Design review of a minibinder against a BrnT family toxin

The binder covers a mixed surface on a BrnT family toxin from Acidobacteriaceae: aromatic and acidic loops, strands bearing hydrophobic side chains, and a charged helix near the C-terminus. All structures and binding outcomes here are predictions from modeled interfaces, not measurements.

Target sequence: MLVSSIAGVLNSAAANIYNVYTLRGQMNAVFLYHGQQFTWDLEKAATNLAKHGVAFEHACEVFFDPFVRIEDGGTDEEQREAAIGLTEDWNVLYVIHLMREGETIRIVSARIATAQERRRYEDE

Starting binder sequence: DLDEKIKDFKERTEKELRENLDDEEVVFERIRDAAKDFLKELREEGIDVDLEVNQRIYRVGRDLLQKFKKIIRERKRQ

The binder makes contact through its second and third helices. Each mutant carries substitutions in the template, meaning the best binder so far, which is initially the starting design.

The first mutant combines E to Q at position 25 with Q to D at position 55, and modeling suggests a large loss of affinity. E25, on helix 2, forms salt bridges with target R118 and R119, while Q55, on helix 3, hydrogen bonds to the backbone of target F64 and rests against P66. The mutant has no reliable pose, and neither substitution can be blamed alone.

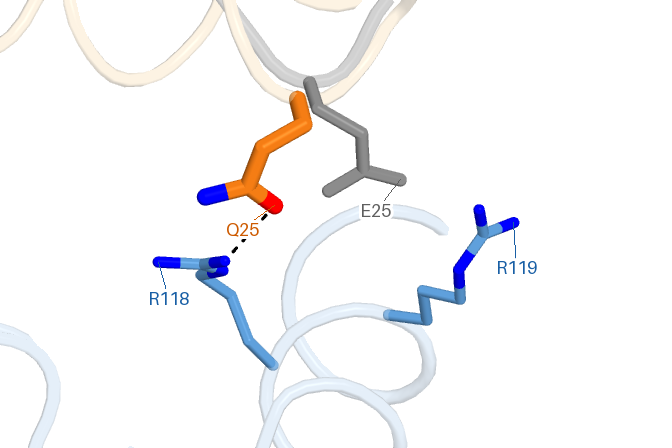
E to Q at position 25, with the old side chain gray, the new one orange, and target R118 and R119 blue. Here and below, any dashes link polar atoms that lie close in one sampled model; a bond that most other predictions lack is treated as absent in the text.

A to G at position 35 is likely detrimental to binding. The alanine, on helix 2, sits against target W90. The mutant cannot be placed confidently, but glycine plausibly costs both that methyl contact and some helix stability.

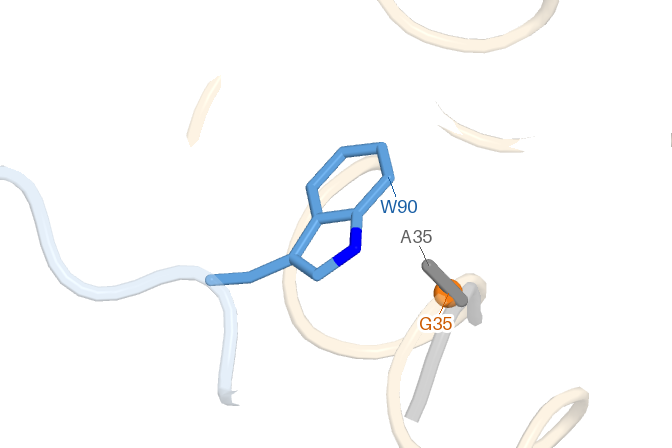
A to G at position 35, beside target W90.

With F to V at position 28, the interface is predicted to become much weaker. The ring reaches from helix 2 across target L86, W90, V92 and R118. Valine is probably too short to cover this largely hydrophobic patch, though no dependable pose confirms it.

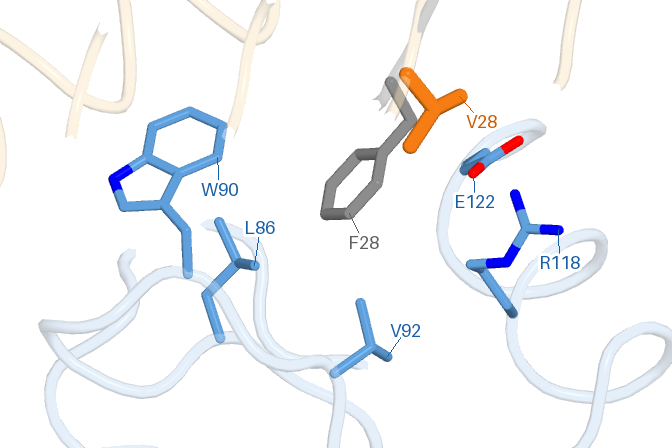
F to V at position 28, laid onto the template's pose near target L86, W90, V92 and R118.

When A to T at position 35 enters the template, predicted binding declines sharply. The bound arrangement is uncertain. A branched, polar side chain may fit poorly where alanine meets target W90, and threonine also favors helices less.

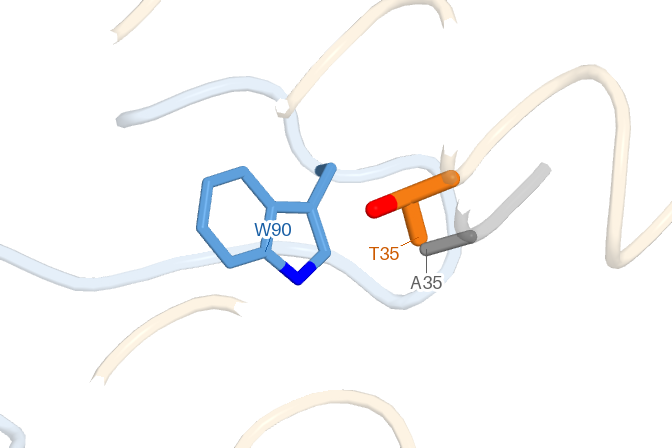
A to T at position 35, beside target W90.

Modeling suggests that F to R at position 28 costs a great deal of affinity. No convincing pose emerges, but exchanging the ring for a positive charge would be expected to suit neither the target's hydrophobic patch nor its R118.

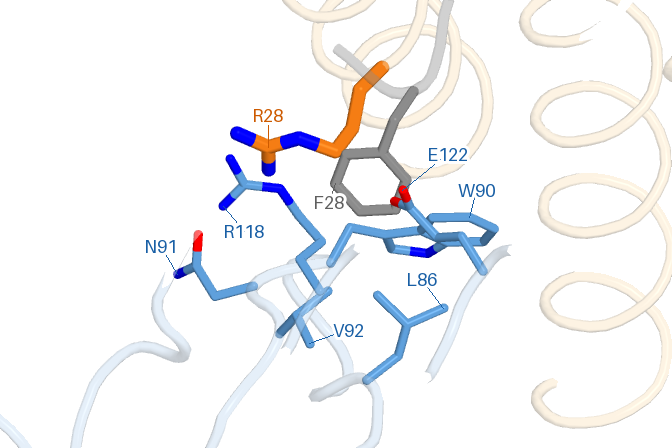
F to R at position 28, among target L86, W90, V92 and R118.

E to D at position 29 is likely very beneficial for binding, and this mutant becomes the template. The glutamate has no consistent partner, whereas the shorter aspartate forms a salt bridge from helix 2 to target R118. That arginine loses its bridge to binder E25 and now lies near the like charge of binder R32. Binder K36 also gains contact with target W90, and binder Y58 bonds to the backbone of target E88. Aspartate may hold its charge at a better distance for R118, letting neighboring contacts settle.

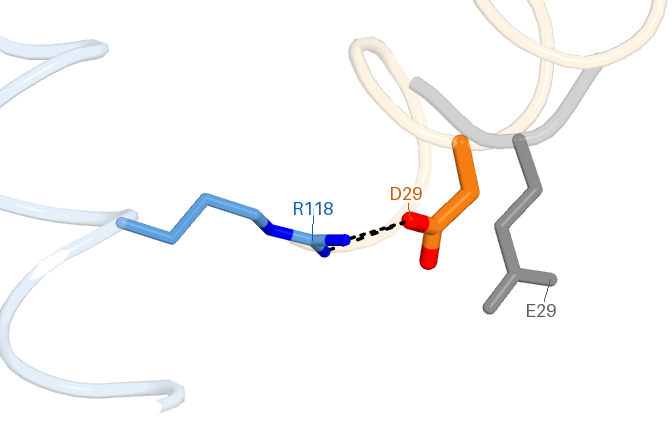
E to D at position 29, with target R118.

Under F to L at position 28 and R to Q at position 32, the interface is expected to weaken. Q32 replaces a like-charge approach with hydrogen bonds to target R118 and the W90 backbone, and binder K36 gains one to target N91. L28, however, keeps only target R118 and E122, abandoning L86, W90 and V92. Lost packing may outweigh the new bonds, although the substitutions are not separated.

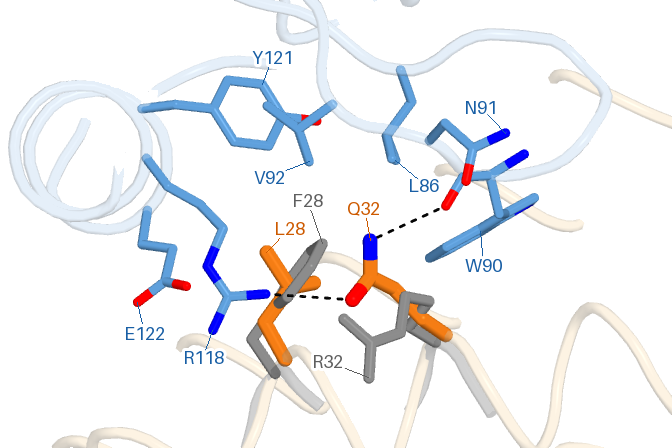
F to L at position 28 and R to Q at position 32, near target L86, W90, V92 and R118.

When K to R at position 36 is introduced, modeled binding improves, and the substitution is kept. Lysine simply leans on target W90. Arginine preserves that contact and hydrogen bonds to target N91 and the backbone of D89 and W90, presumably because its broad guanidinium group can reach several acceptors at once.

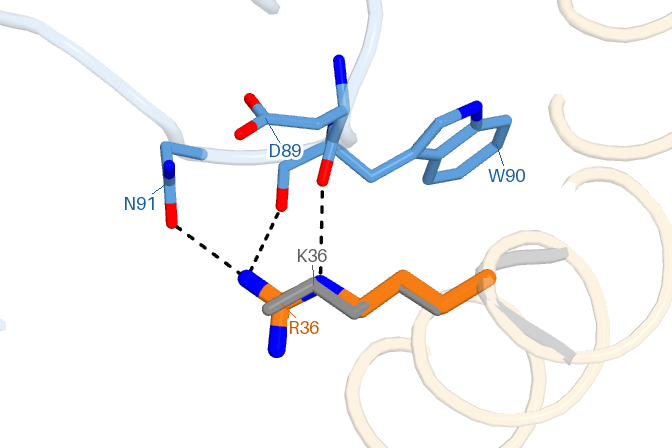
K to R at position 36, with target D89, W90 and N91.

Modeling suggests that E to V at position 25 together with R to E at position 32 lowers affinity. E32 stays against target W90 and forms a salt bridge with R118, but V25 gives up the bridge to target R119. Binder R36 also loses its bond to target N91, while binder F28 picks up target Y121. The contacts do not establish which substitution is responsible.

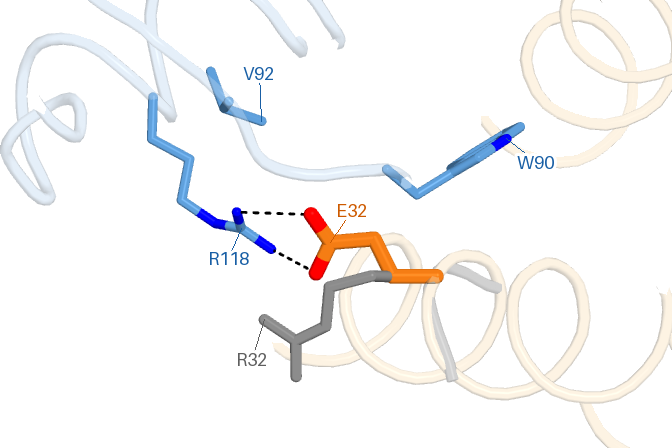
R to E at position 32, near target W90, V92 and R118.

L to M at position 51 is likely neutral for binding, so the template keeps leucine. Both side chains reach from helix 3 to target H34 and F64, which suggests that a hydrophobic residue of similar size serves equally well.

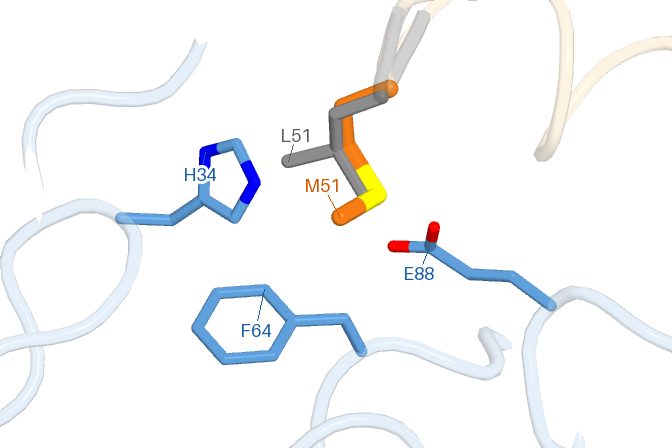
L to M at position 51, near target H34, F64 and E88.

With E to F at position 25, the computed interface is about as strong as before, and the template is unchanged. The salt bridge to target R119 gives way to a ring lying against that arginine. Either the packing compensates or the bridge contributes little.

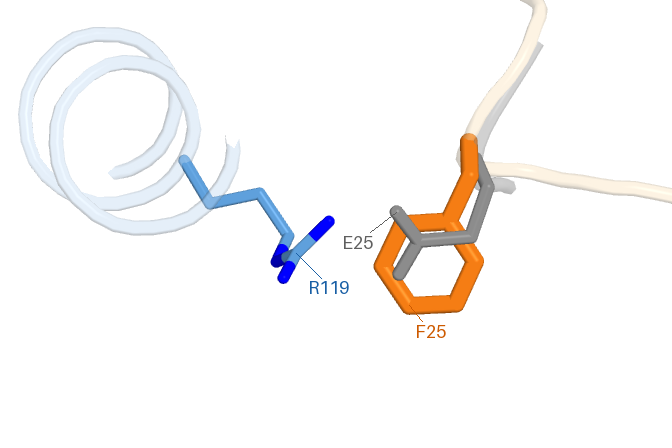
E to F at position 25, with target R119.

When L to F at position 51 and G to K at position 61 are introduced together, predicted binding falls steeply. In the template, L51 meets target H34 and F64, and G61 only grazes target W90. Added bulk at either site could crowd the interface, but the mutant has no trustworthy pose to show where.

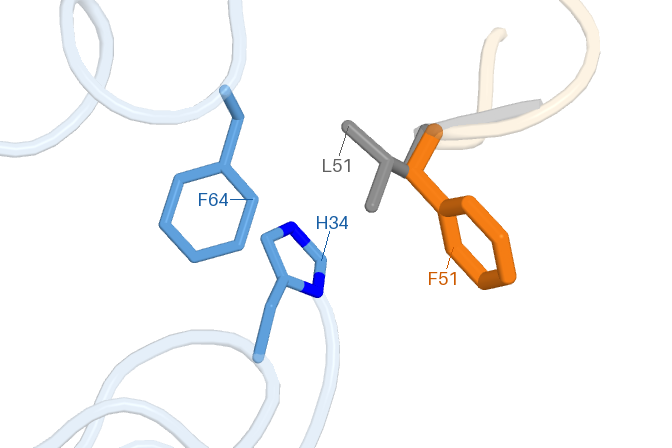
L to F at position 51, laid onto the template's pose beside target H34 and F64.

Modeling suggests that the binder retains its affinity upon E to A at position 44, which is not carried forward. Neither residue engages the target steadily from this part of helix 2. Binder N54 loses its packing against target E88 at no evident cost.

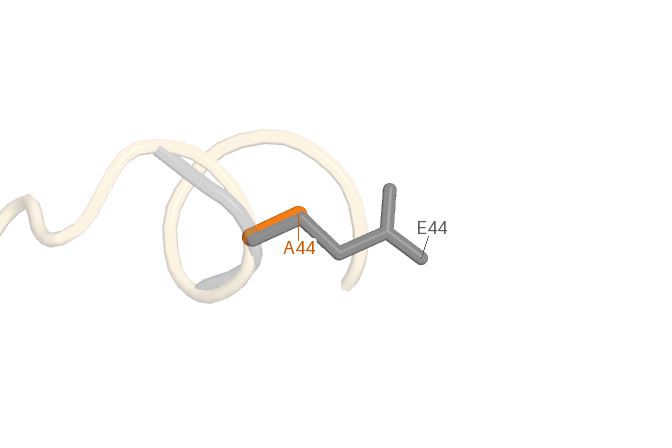
E to A at position 44, with the old binder laid onto the new pose and no target residue close enough to draw.

A to G at position 35, now in the template carrying D29 and R36, is likely very detrimental to binding. Target W90 loses its contact with this position and also those with binder F28 and R36. The alanine methyl thus appears to help seat a whole stretch of helix 2 around the tryptophan.

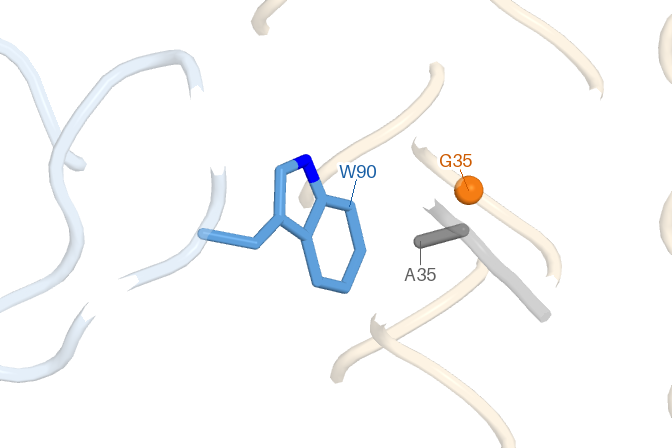
A to G at position 35, shown with target W90.

Under L to M at position 39 and Y to K at position 58, the interface is predicted to strengthen, and both join the template. M39, like the leucine, only brushes target E88 and W90, adding a light touch on D89. K58 keeps the tyrosine's packing against target P66, L86 and W90 and its bond to the T87 backbone, but leaves D65. Binder N54 gains a bond to the backbone of target E88, while binder R36 stops packing against target W90. Lysine may suit the acidic surroundings, though neither substitution can be credited alone.

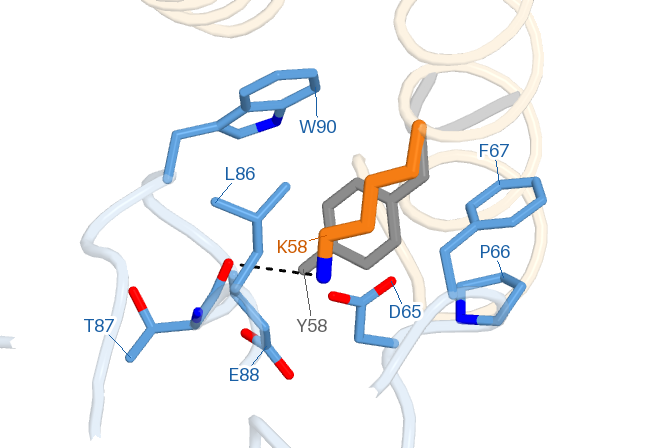
Y to K at position 58, among target D65, P66, L86, T87, E88 and W90.

When R to Y at position 73 is introduced, predicted binding holds steady, and arginine stays. The salt bridge to target D123 disappears, as does the bond from binder Q66 to the backbone of target E122. These contacts toward the end of helix 3 seem dispensable.

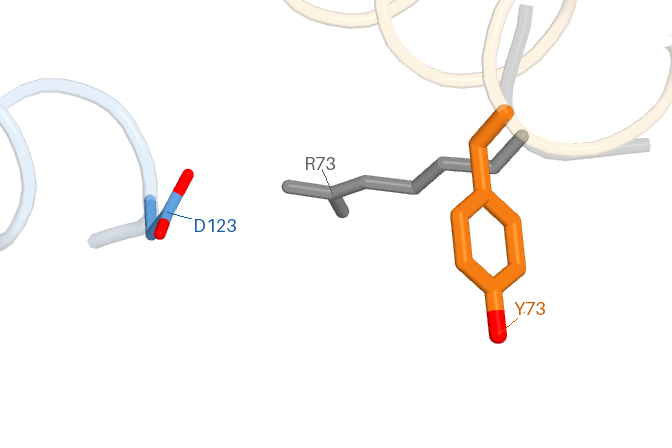
R to Y at position 73, with target D123.

Modeling suggests a large loss of affinity upon A to M at position 35. Methionine still touches target W90, but binder K58 and K69 lose their packing against target P66 and E122, respectively. The longer side chain may prop helix 3 away from the target. Taken with glycine and threonine, this points to a space that fits alanine closely.

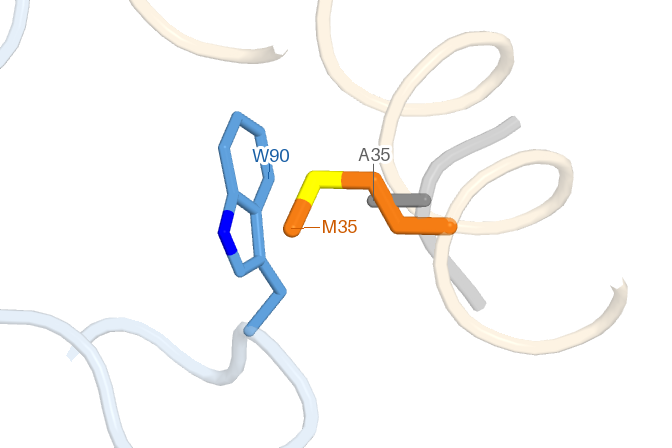
A to M at position 35, beside target W90.

L to G at position 65 is likely detrimental to binding. The leucine's packing against target E122 is lost, along with the bond from binder Q66 to that residue's backbone. Since that bond also disappears in the neutral mutant at position 73, lost packing or a more flexible helix 3 is the likelier cause.

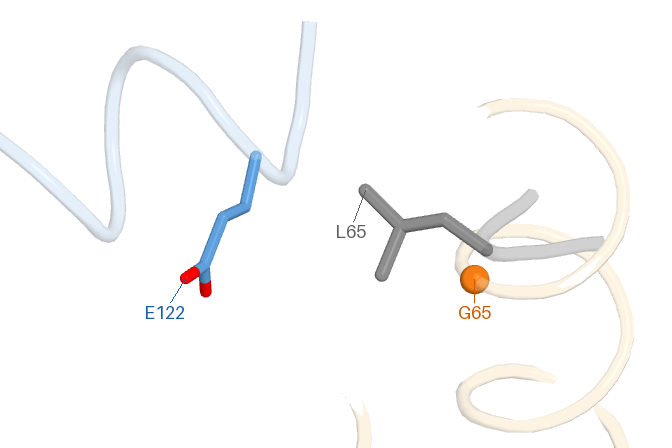
L to G at position 65, with target E122.

The best design overall carries E to D at position 29, K to R at position 36, L to M at position 39 and Y to K at position 58. Its interface is modeled with confidence, and it is predicted to bind far better than the starting design.

Final binder sequence: DLDEKIKDFKERTEKELRENLDDEEVVFDRIRDAARDFMKELREEGIDVDLEVNQRIKRVGRDLLQKFKKIIRERKRQ

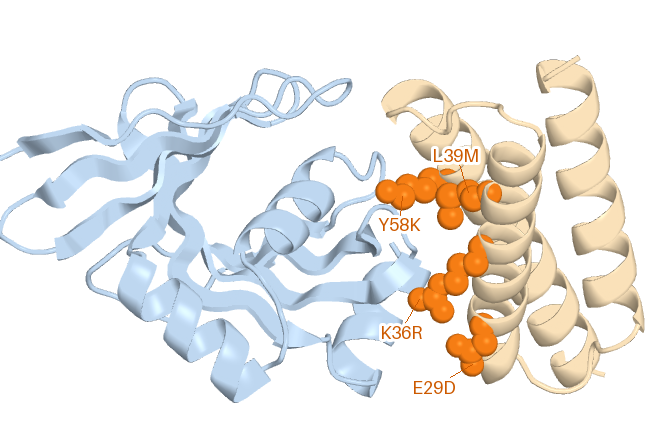
The final complex, with the target pale blue, the binder pale orange, and side chains that differ from the start as orange spheres.

The predictions favor a binder that fits closely around target W90. On helix 2, that means phenylalanine at position 28 over the hydrophobic patch and alanine at 35 against the tryptophan, flanked by aspartate at 29 for target R118 and arginine at 36 for hydrogen bonds along target D89 to N91. On helix 3, they favor leucine or methionine at 51, leucine at 65, and lysine at 58, the last tested only alongside methionine at 39. Positions 25, 44 and 73 each tolerate the single substitution tried. The predictions argue against smaller or charged residues at 28, any tested departure from alanine at 35, glycine at 65, and added bulk at 51 and 61 together.